A helical minibinder against a fungal UfSP1/2/DUB domain

The starting design was an 89-residue minibinder with two helices, modelled against a UfSP1/2/DUB catalytic domain-containing protein from Teratosphaeriaceae.

Target sequence: MNPGLPINPRTATLLAAETNTNTLPAILPQLSHLLSHSPDLHLAFLSHPSTPQIWKFVPTEGQWCGYRNLQMLLLSLASILPPTSPVLQKNDFLKTKLTIPHLQLLIESAWTQGFNAHSRDQLGGRLVGTTTFIGTPEAEALLLSLGVPCTGRVFKGPEAWIELLDSVEEYFSPSDSLSTPPDGNPVNVVPDDTPLECKGGRGRVISTTRPPIFLQRPGHSMAIIGLSRCTSGKRRLLVFDPAWSPPSSLRREGGLLTCGECEGWAAKWMLRQYRKGGRYLGRWREFETVSVDL

Starting design: VSVREEFEELFARAEAIYRAMMRALDSIRRAFRRRIRRARRRIARSGDGNRDDARALQQAQDAVDDAIDRVQNFLDEFMDDLEDALDAV

Predicted structure:
């Protein structure tokens, strides 16, 4: 990545004063409902239900996707960690959505502490006041500096997208424990509250206790919020792409979509931004991820 | 001719259209990138130094890339859905 331009002062003011207008906090129960009605679904895993969808706030700038992914990851993580966690005790600010300038300061602080400090020179020595694109080294530096263990991975070659899917499936899969806990729930699984009469398909959608994965591909980054497997065996990544705002149907008040709204091409149309299949993923020869080690 | 054979023929036609559309979209992206590069060189040569013009060219490039990416993503998902339907037959 190369250093960006100095930020327009009006844009800087807007980013510093960002509110929650670009945040949808209760999207995952809706996506679970949609996916459960898909007739070709075999299995899907989703990130922790607290994970919000966050999209670009300033429509004129495309450089902020890395920061949007961090916002989603950190809010999810703050909901997952116990209140006694040293991470939350030392960094109480994680309980609210961080602004982009705040994230820039945290990454610069991470560099000063020695986390991936070699990236500092490559990015021009500063993030605050710039449009510099961030990637996996900056996400990793931030997480490590907060005391959050994480793993960076690189996938290269013609099979990179398949290796990515394998890695993501492993990350979201339940624990290898073969025994059911006394409360009946597998480890790392949030109970499904969806009424049985509202489930149309025969596939399962499993809400996990995992935060999203920070994904980077050439020229863009997204938050991986899950993975689906069709009855054919084909897999899709489930993503929140900061370039997309949620469909209006998913933003309405009044609870879940009707069963009719979850069927047919209308449902596939609503899901289109959230799914990345083999045709999309196979166009790229390189992917990078940062996942939290919980 | 079986139902599956009829569906496979229609899928092959859809695949050909998909590939033609993807090539056309890539061509449009390349043409726009060339025009943006020419405009950037013109600004640099004139010595005008207008930051608003440089910002506008960046925004135009991002908007074109975003629009083409959205259409290509839709076509990818549409074809994946058709392929899933074929596999179910």
């Amino acid at each position: 990545m190369n250093p960006g331009l100095p930020i327009n002062p009006r844009t800087a003011t807007l980013l510093a004063a960002e509110t929650n207008t670009n945040t949808l906090p209760a999207i995952l129960p809706q996506l679970s409902h949609l996916l459960s009605h898909s007739p070709d679904l075999h299995l899907a895993f989703l990130s922790h239900p607290s994970t919000p969808q966050i999209w670009k706030f300033v429509p004129t700038e495309g450089q902020w996707c890395g920061y949007r992914n961090l916002q989603m990851l950190l809010l999810s993580l703050a909901s997952i960690l116990p209140p006694t966690s040293p991470v939350l005790q030392k960094n109480d600010f994680l309980k609210t959505k961080l602004t982009i300038p705040h994230l820039q300061l945290l990454i610069e602080s991470a560099w000063t502490q020695g986390f991936n400090a070699h990236s500092r020179d490559q990015l021009g020595g500063r993030l605050v006041g710039t449009t510099t694109f961030i990637g996996t080294p900056e996400a990793e530096a931030l997480l490590l500096s907060l005391g959050v263990p994480c793993t960076g991975r690189v996938f290269k070659g013609p099979e990179a997208w398949i290796e990515l899917l394998d890695s993501v499936e492993e990350y979201f899969s339940p624990s290898d424990s073969l025994s059911t806990p006394p409360d009946g729930n597998p480890v790392n699984v949030v109970p499904d509250d969806t009424p049985l009469e509202c489930k149309g398909g025969r596939g399962r959608v499993i809400s996990t206790t995992r935060p999203p994965i920070f994904l980077q591909r050439p020229g863009h980054s997204m938050a991986i919020i899950g993975l689906s497997r069709c009855t054919s065996g084909k897999r899709r990544l489930l993503v929140f792409d900061p370039a997309w705002s949620p469909p209006s149907s998913l933003r309405r008040e009044g609870g879940l979509l009707t069963c009719g709204e979850c069927e047919g091409w209308a449902a596939k149309w609503m899901l289109r931004q959230y799914r990345k299949g083999g045709r999309y993923l196979g166009r790229w020869r390189e992917f990078e991820t940062v996942s939290v080690d919980l | 001719v079986s139902v599956r054979e009829e569906f496979e023929e229609l899928f092959a036609r859809a695949e050909a259209i998909y590939r033609a559309m993807m090539r056309a979209l890539d061509s449009i992206r390349r043409a726009f990138r060339r025009r943006i590069r020419r405009a950037r060189r013109r600004i640099a040569r004139s010595g005008d130094g207008n930051r608003d013009d440089a910002r506008a060219l960046q925004q135009a490039q991002d908007a074109v890339d975003d629009a083409i990416d959205r259409v290509q993503n839709f076509l990818d998902e549409f074809m994946d859905d058709l392929e899933d339907a074929l596999d179910a037959v």

The binder's second helix made most of the contacts. Near its beginning, R55 hydrogen-bonded to the backbone of target P6, in the target's N-terminal loop. Further along, D66 paired with target K56, and F74 and F78 lay against target W269 and W265. Its acidic last stretch, from D76 to D87, faced a basic surface that included target K234, R236, K268, R275, R279 and R283. The first helix contributed E15, paired with target R279, and M22, resting on target R283.

All the structures and binding changes described here came from a computational model, and none was observed in an experiment. Each mutant was built on the best design up to that point, called the parent, and compared with it.

Mutant 1. R55→W and D66→E, both on the second helix, were together predicted to boost binding. The arginine had offered a hydrogen bond to the backbone of target P6, whereas the tryptophan spread against target I7, N8 and T11. An indole presents a broad, flat face, which plausibly suited this loop. E66 kept the salt bridge to target K56 and, being a methylene longer, also reached target A243. The two mutations arrived together, so neither could be given the credit, and both were carried forward.

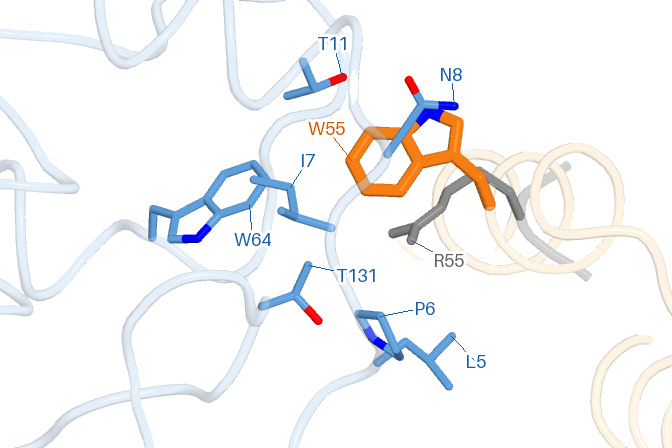
R55→W beside target P6, I7, N8 and T11, with the old side chain in gray, the new one in orange and the target's residues in blue. Dashes in these pictures mark polar contacts in a single prediction; the text counts only contacts that most of the models share.

Mutant 2. With E77→Q alone, the design was predicted to bind better. The glutamate had formed salt bridges with target R236 and R275. The glutamine gave these up, hydrogen-bonded to the backbone of target R272 and R275, and stayed against R272. One turn along, binder D81 also lost its bridges to R236 and R275 and settled against target K268. Evidently these ion pairs were dispensable, perhaps because a neutral side chain costs less to bury than a carboxylate. This mutant became the parent.

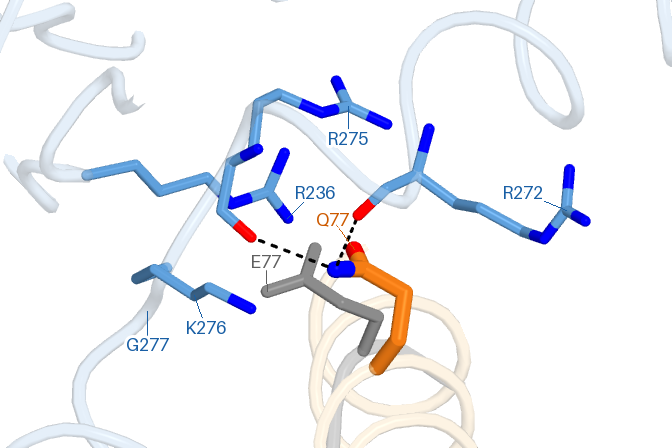
E77→Q with target R236, R272, R275 and G277.

Mutant 3. E83→Y, near the end of the second helix, was predicted to bind far worse. In the parent, E83 formed a salt bridge with target R279. With tyrosine there, the model could not place the binder reliably, so there were no new contacts to interpret. Loss of the negative charge beside R279 was a reasonable suspect, though the bulk of the ring may have added to the trouble. The mutation was dropped.

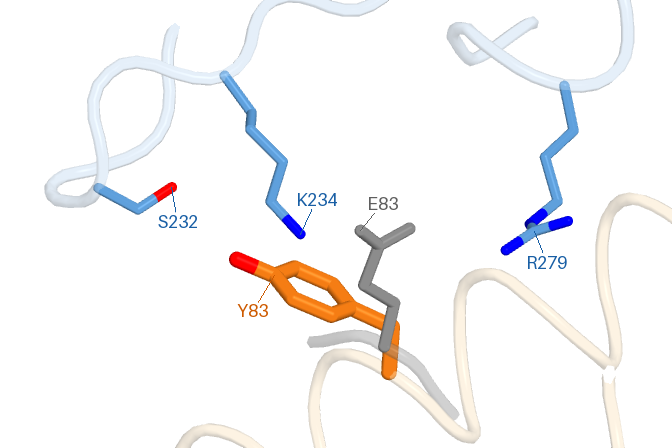
E83→Y, overlaid on the parent's pose, with target S232, K234 and R279.

Mutant 4. The pair R70→M and Q77→K proved far inferior by the score. Binder R70 had sat close to the like charge of target K56, but it also donated a hydrogen bond to the backbone of target A243, which methionine could not do. Lysine at 77 brought a positive charge to a site flanked by target R272 and R275, where repulsion would be expected. No dependable complex emerged, and the two effects could not be separated. The parent stayed as it was.

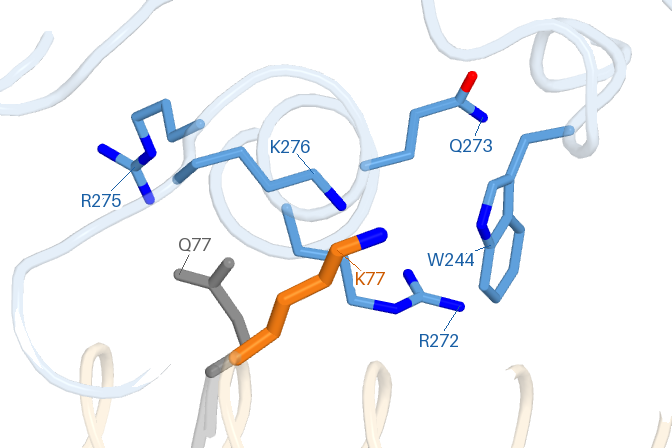
Q77→K with target W244, R272, R275 and K276.

Mutant 5. M22→L, E66→D and D80→P in combination were predicted to diminish binding sharply. In the parent, M22 lay against target R283, E66 paired with target K56, and D80 lay against target R279. The mutant's binding mode was left unresolved. Aspartate at 66 had already paired with K56 in the starting design, which made it an unlikely cause of so large a drop. I suspected the proline, which has no amide hydrogen and would distort the helix just where it passes R279, but it was never tested alone. None of the three was kept.

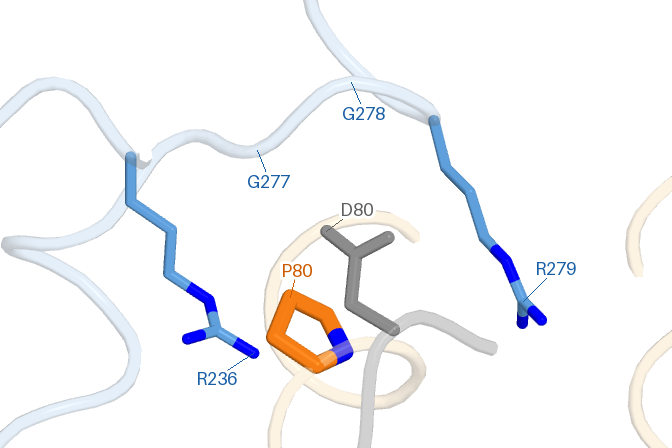
D80→P with target R236, G277, G278 and R279.

Mutant 6. E15→P, on the first helix, gave a design predicted to bind much worse. The glutamate's salt bridge to target R279 disappeared, and the proline made no lasting contact with the target. On the other helix, binder D81 no longer rested on target K268. The mutation both removed a charge and put a helix breaker in mid-helix, and either could have accounted for the result. E15 was retained.

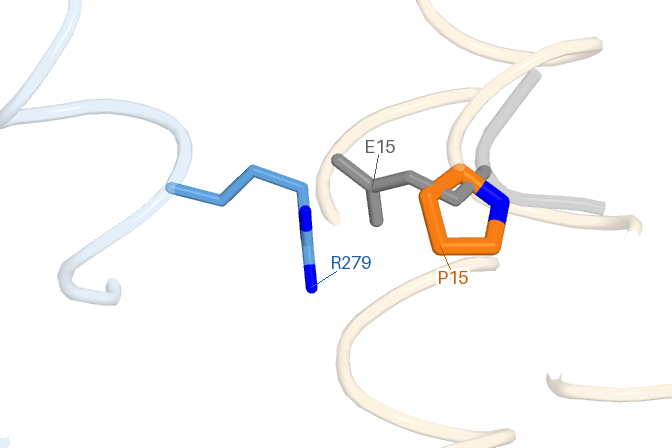
E15→P with target R279.

Mutant 7. Combining E15→I with M79→E left the design far inferior by the score. Both positions had served target R279, the glutamate through a salt bridge and the methionine through nonpolar contact. The mutant in effect swapped the acidic and hydrophobic roles, and the model found no convincing way to dock it. Isoleucine is far less disruptive to a helix than proline, so the charge at 15 may well have mattered, although losing the hydrophobic side chain at 79 could also explain the drop. Both mutations were discarded.

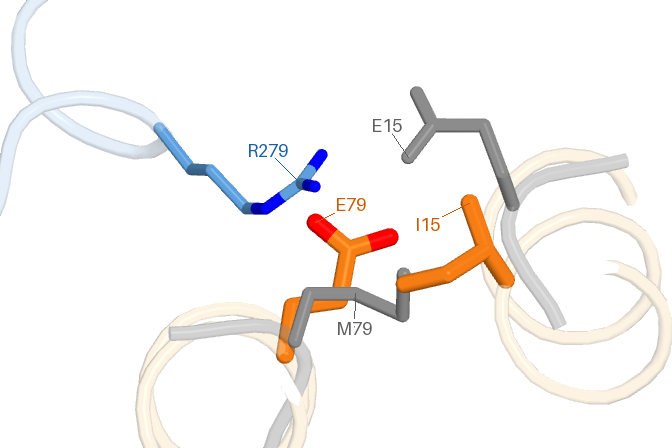
M79→E and E15→I with target R279.

Mutant 8. The triple mutation E15→S, E83→I and D87→N was predicted to diminish binding severely. It removed the salt bridges from E15 and E83 to target R279, along with the one from D87 to target K234, and the modelled placement became unreliable. The blame could not be divided, but every mutant that had replaced E15 or E83 had fallen far below its parent. I took this to mean that the surface around R279 favored these acidic partners. The parent was still mutant 2.

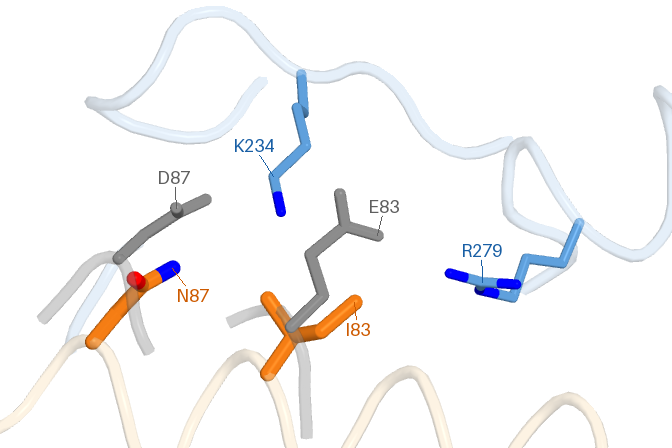
E83→I and D87→N, overlaid on the parent's pose, with target K234 and R279.

Mutant 9. D52→E, at the beginning of the second helix, was predicted to boost binding. The aspartate had only grazed target N8, while the longer glutamate reached target R10 and formed a salt bridge. The neighbors shifted too. Binder W55 left target T11 and T131, gaining contact with target P9 and a hydrogen bond to the backbone of P6. Binder Q58 gained a hydrogen bond to target T131, and Q59 lost one to target T60. With the charge unchanged, the extra reach was the simplest explanation, and the mutant became the parent.

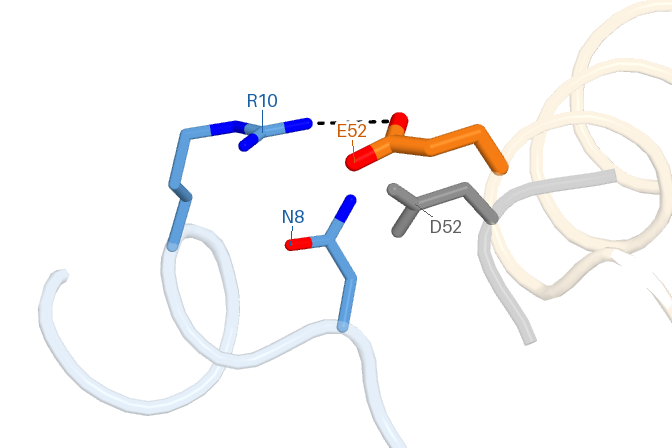
D52→E with target N8 and R10.

Mutant 10. Q59→E together with D76→I was superior by the score. Position 59 stayed marginal, with the glutamate just brushing target N8 and T60. At 76, isoleucine kept the contacts with target R279 and Y280 but gave up the salt bridge to target R283. A nonpolar side chain plausibly suited the tyrosine ring and the aliphatic stem of R279. On the binder's first helix, Y18 now lay against R279 and D26 paired with R283, although this also brought binder R29 near that positive charge. Contacts from the middle of the second helix to target R217, A243 and Y280 were lost. Neither mutation was tested alone, and both went forward.

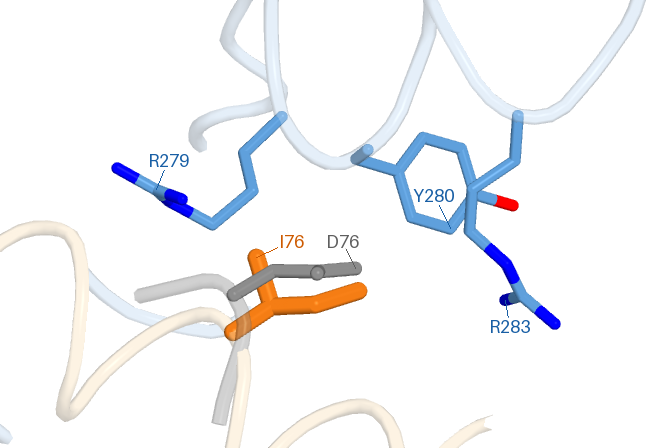
D76→I with target R279, Y280 and R283.

Mutant 11. With Y18→L and E66→Q, the design was predicted to bind far worse. The smaller leucine did not maintain the tyrosine's contact with target R279. Q66 hydrogen-bonded to target K56 and to the backbone of target E61, but the salt bridge was gone. Binder R51 and Q58 also came away from target P6 and L5. The missing ring, the missing charge or both could have been responsible, and the parent kept Y18 and E66.

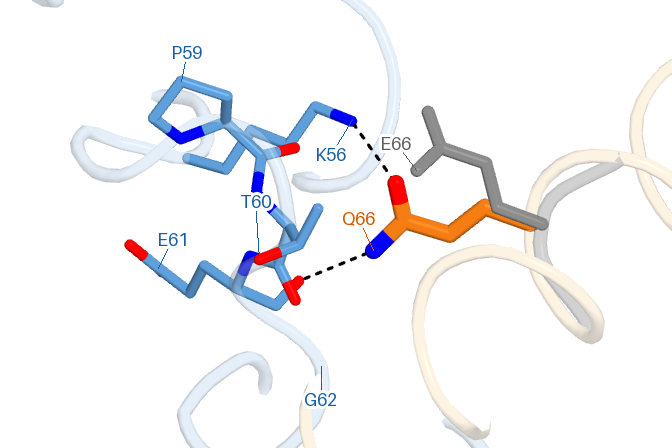
E66→Q with target K56, T60, E61 and G62.

Mutant 12. Q77→A, M79→L and D81→I, all late in the second helix, were jointly predicted to bind better. By this stage Q77 was only resting on target R272, and alanine did the same. Leucine likewise preserved the methionine's contact with target R279. The clearest change was at 81, where the aspartate had touched target W265 and paired with K268. Isoleucine gave up that ion pair and nestled against W265, W269 and K268. Two indoles and a lysine stem make a natural site for a hydrophobic group, though the gain could be assigned only to the trio. Elsewhere, binder E59 gained a hydrogen bond to target N8, and Q58 lost contact with target Q63. All three mutations entered the parent.

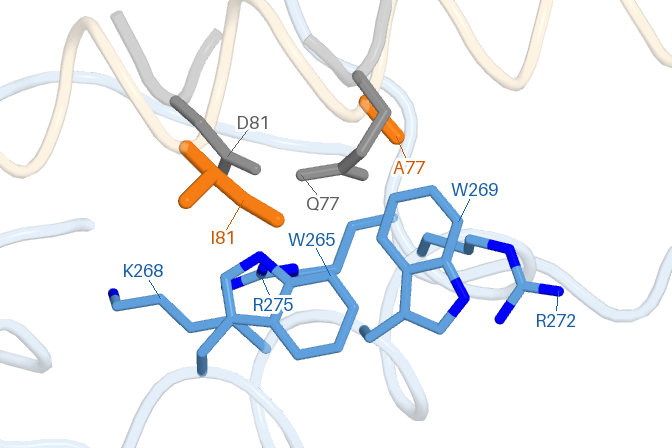
D81→I and Q77→A with target W265, K268, W269 and R272.

Mutant 13. A14→L, on the first helix, left predicted binding about the same. Neither alanine nor leucine held a contact with the target, so the added bulk had nothing there to engage. Binder F78 picked up a contact with target W265, without evident benefit. The mutation was not kept.

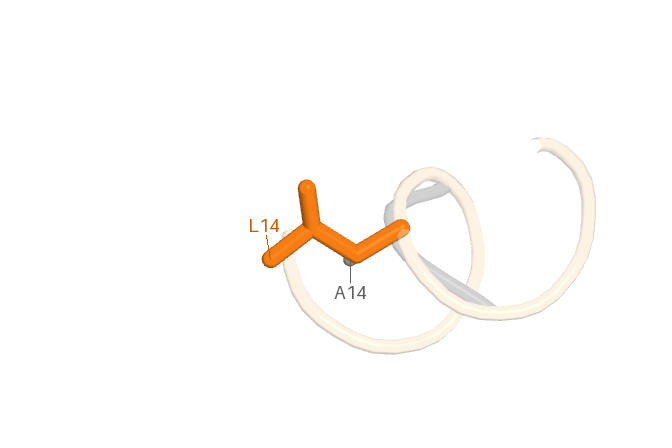
A14→L, with no target residue near enough to be drawn.

Mutant 14. R51→L with W55→E was inferior by the score. The arginine had lain against target P6, whereas leucine made only glancing contact with P6 and P9. The tryptophan had covered target I7, N8 and P9 and hydrogen-bonded to the backbone of P6, but glutamate engaged only N8. Binder E52 also lost its salt bridge to target R10, A54 left target L5, and E59 lost its hydrogen bond to N8. The hold on the whole N-terminal segment seemed to loosen, consistent with a need for large side chains at one or both positions. The parent was unchanged.

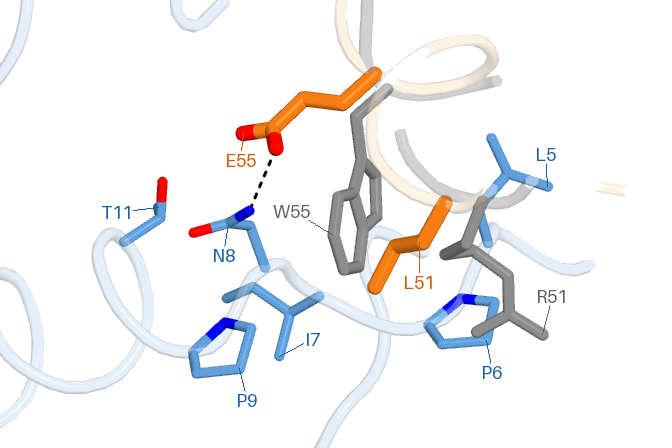
W55→E and R51→L with target P6, I7, N8 and P9.

Mutant 15. A14→L paired with D62→I was level with the parent by the score. L14 again stayed clear of the target. In the middle of the second helix, the aspartate's hydrogen bond to target Q63 was exchanged for isoleucine contacts with target T60 and G62. Since A14→L had been neutral alone, this looked like an even trade, and neither mutation was adopted.

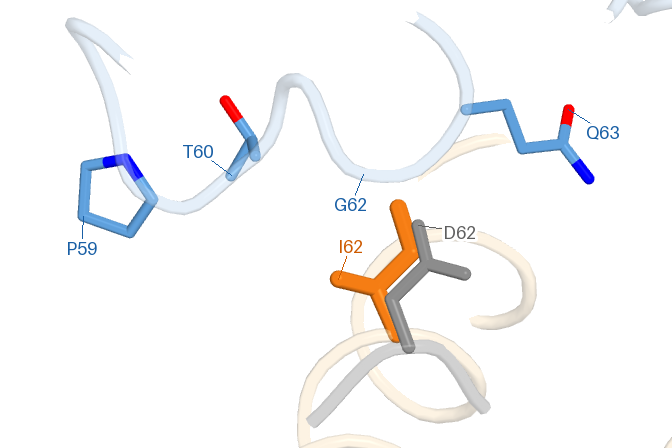
D62→I with target T60, G62 and Q63.

Mutant 16. A14→L and A54→L together made no appreciable difference to predicted binding. Position 14 remained out of contact. Alanine at 54 already touched target L5, and leucine touched the same residue without finding another partner. The site apparently had room for the larger side chain but did not reward it, so both alanines stayed.

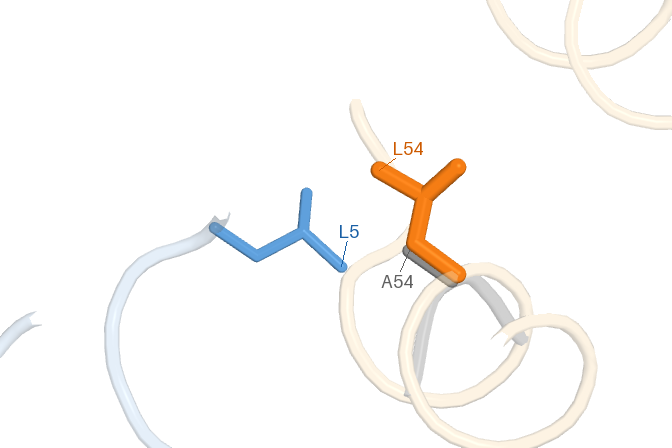
A54→L with target L5.

Mutant 17. N73→D was predicted to bind about as well as the parent. The aspartate stayed against target W244 and added a hydrogen bond to it, but its new negative charge lay close to target D241. The bond and the repulsion may have cancelled. N73 was retained.

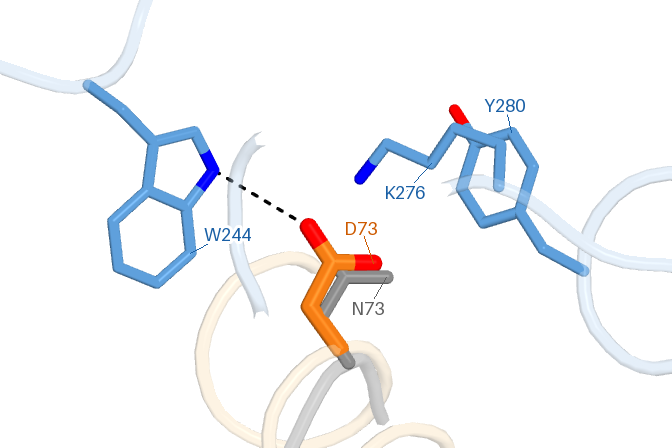
N73→D with target W244, K276 and Y280.

The best design overall was mutant 12, which had a confidently modelled interface and was predicted to bind far better than the starting design. It differed from the start by D52→E, R55→W, Q59→E, D66→E, D76→I, E77→A (by way of glutamine), M79→L and D81→I.

Final design: VSVREEFEELFARAEAIYRAMMRALDSIRRAFRRRIRRARRRIARSGDGNREDAWALQEAQDAVDEAIDRVQNFLIAFLDILEDALDAV

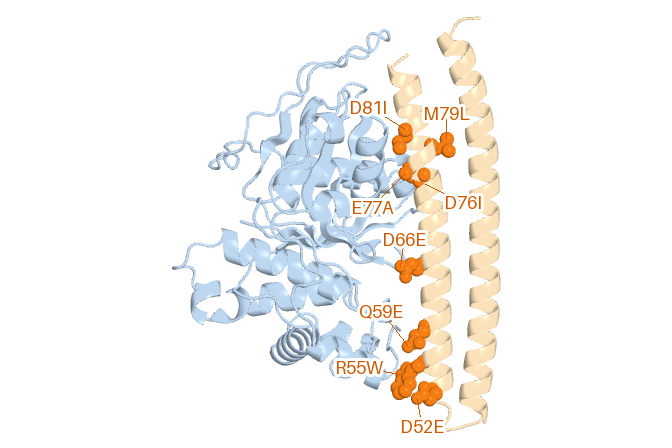
The whole final complex, with the target in pale blue, the binder in pale orange and the side chains that differ from the start as orange spheres.

Taken together, the predictions favored a binder that held the target at both ends of the second helix. At the target's N-terminal segment, they favored a broad aromatic residue at binder position 55, arginine at 51 against target P6, and an acid at 52 long enough to reach target R10. In the middle, glutamate at 66 supplied a partner for target K56.

At the other end, the favored arrangement was a nonpolar center with acids around it. Binder F74 and I81 covered the target's W265 and W269 patch, I76 lay on target R279 and Y280, and a small neutral residue at 77 sufficed against target R272. Target R279 was the hub, with binder Y18, I76 and L79 packed against it and E15, D80 and E83 pairing with its charge. Binder E83 and D87 also paired with target K234, D84 with R236, and D26 with R283. Several of these preferences rested on combined mutations rather than single ones.

The predictions argued against replacing E15 or E83 with uncharged residues and against proline within either helix. Less directly, they disfavored a positive charge at 77, an acid at 55 or 79, and losing the ring at 18 together with the charge at 66. Extra hydrophobic bulk at 14, 54 or 62 brought no predicted gain, nor did an acid at 73.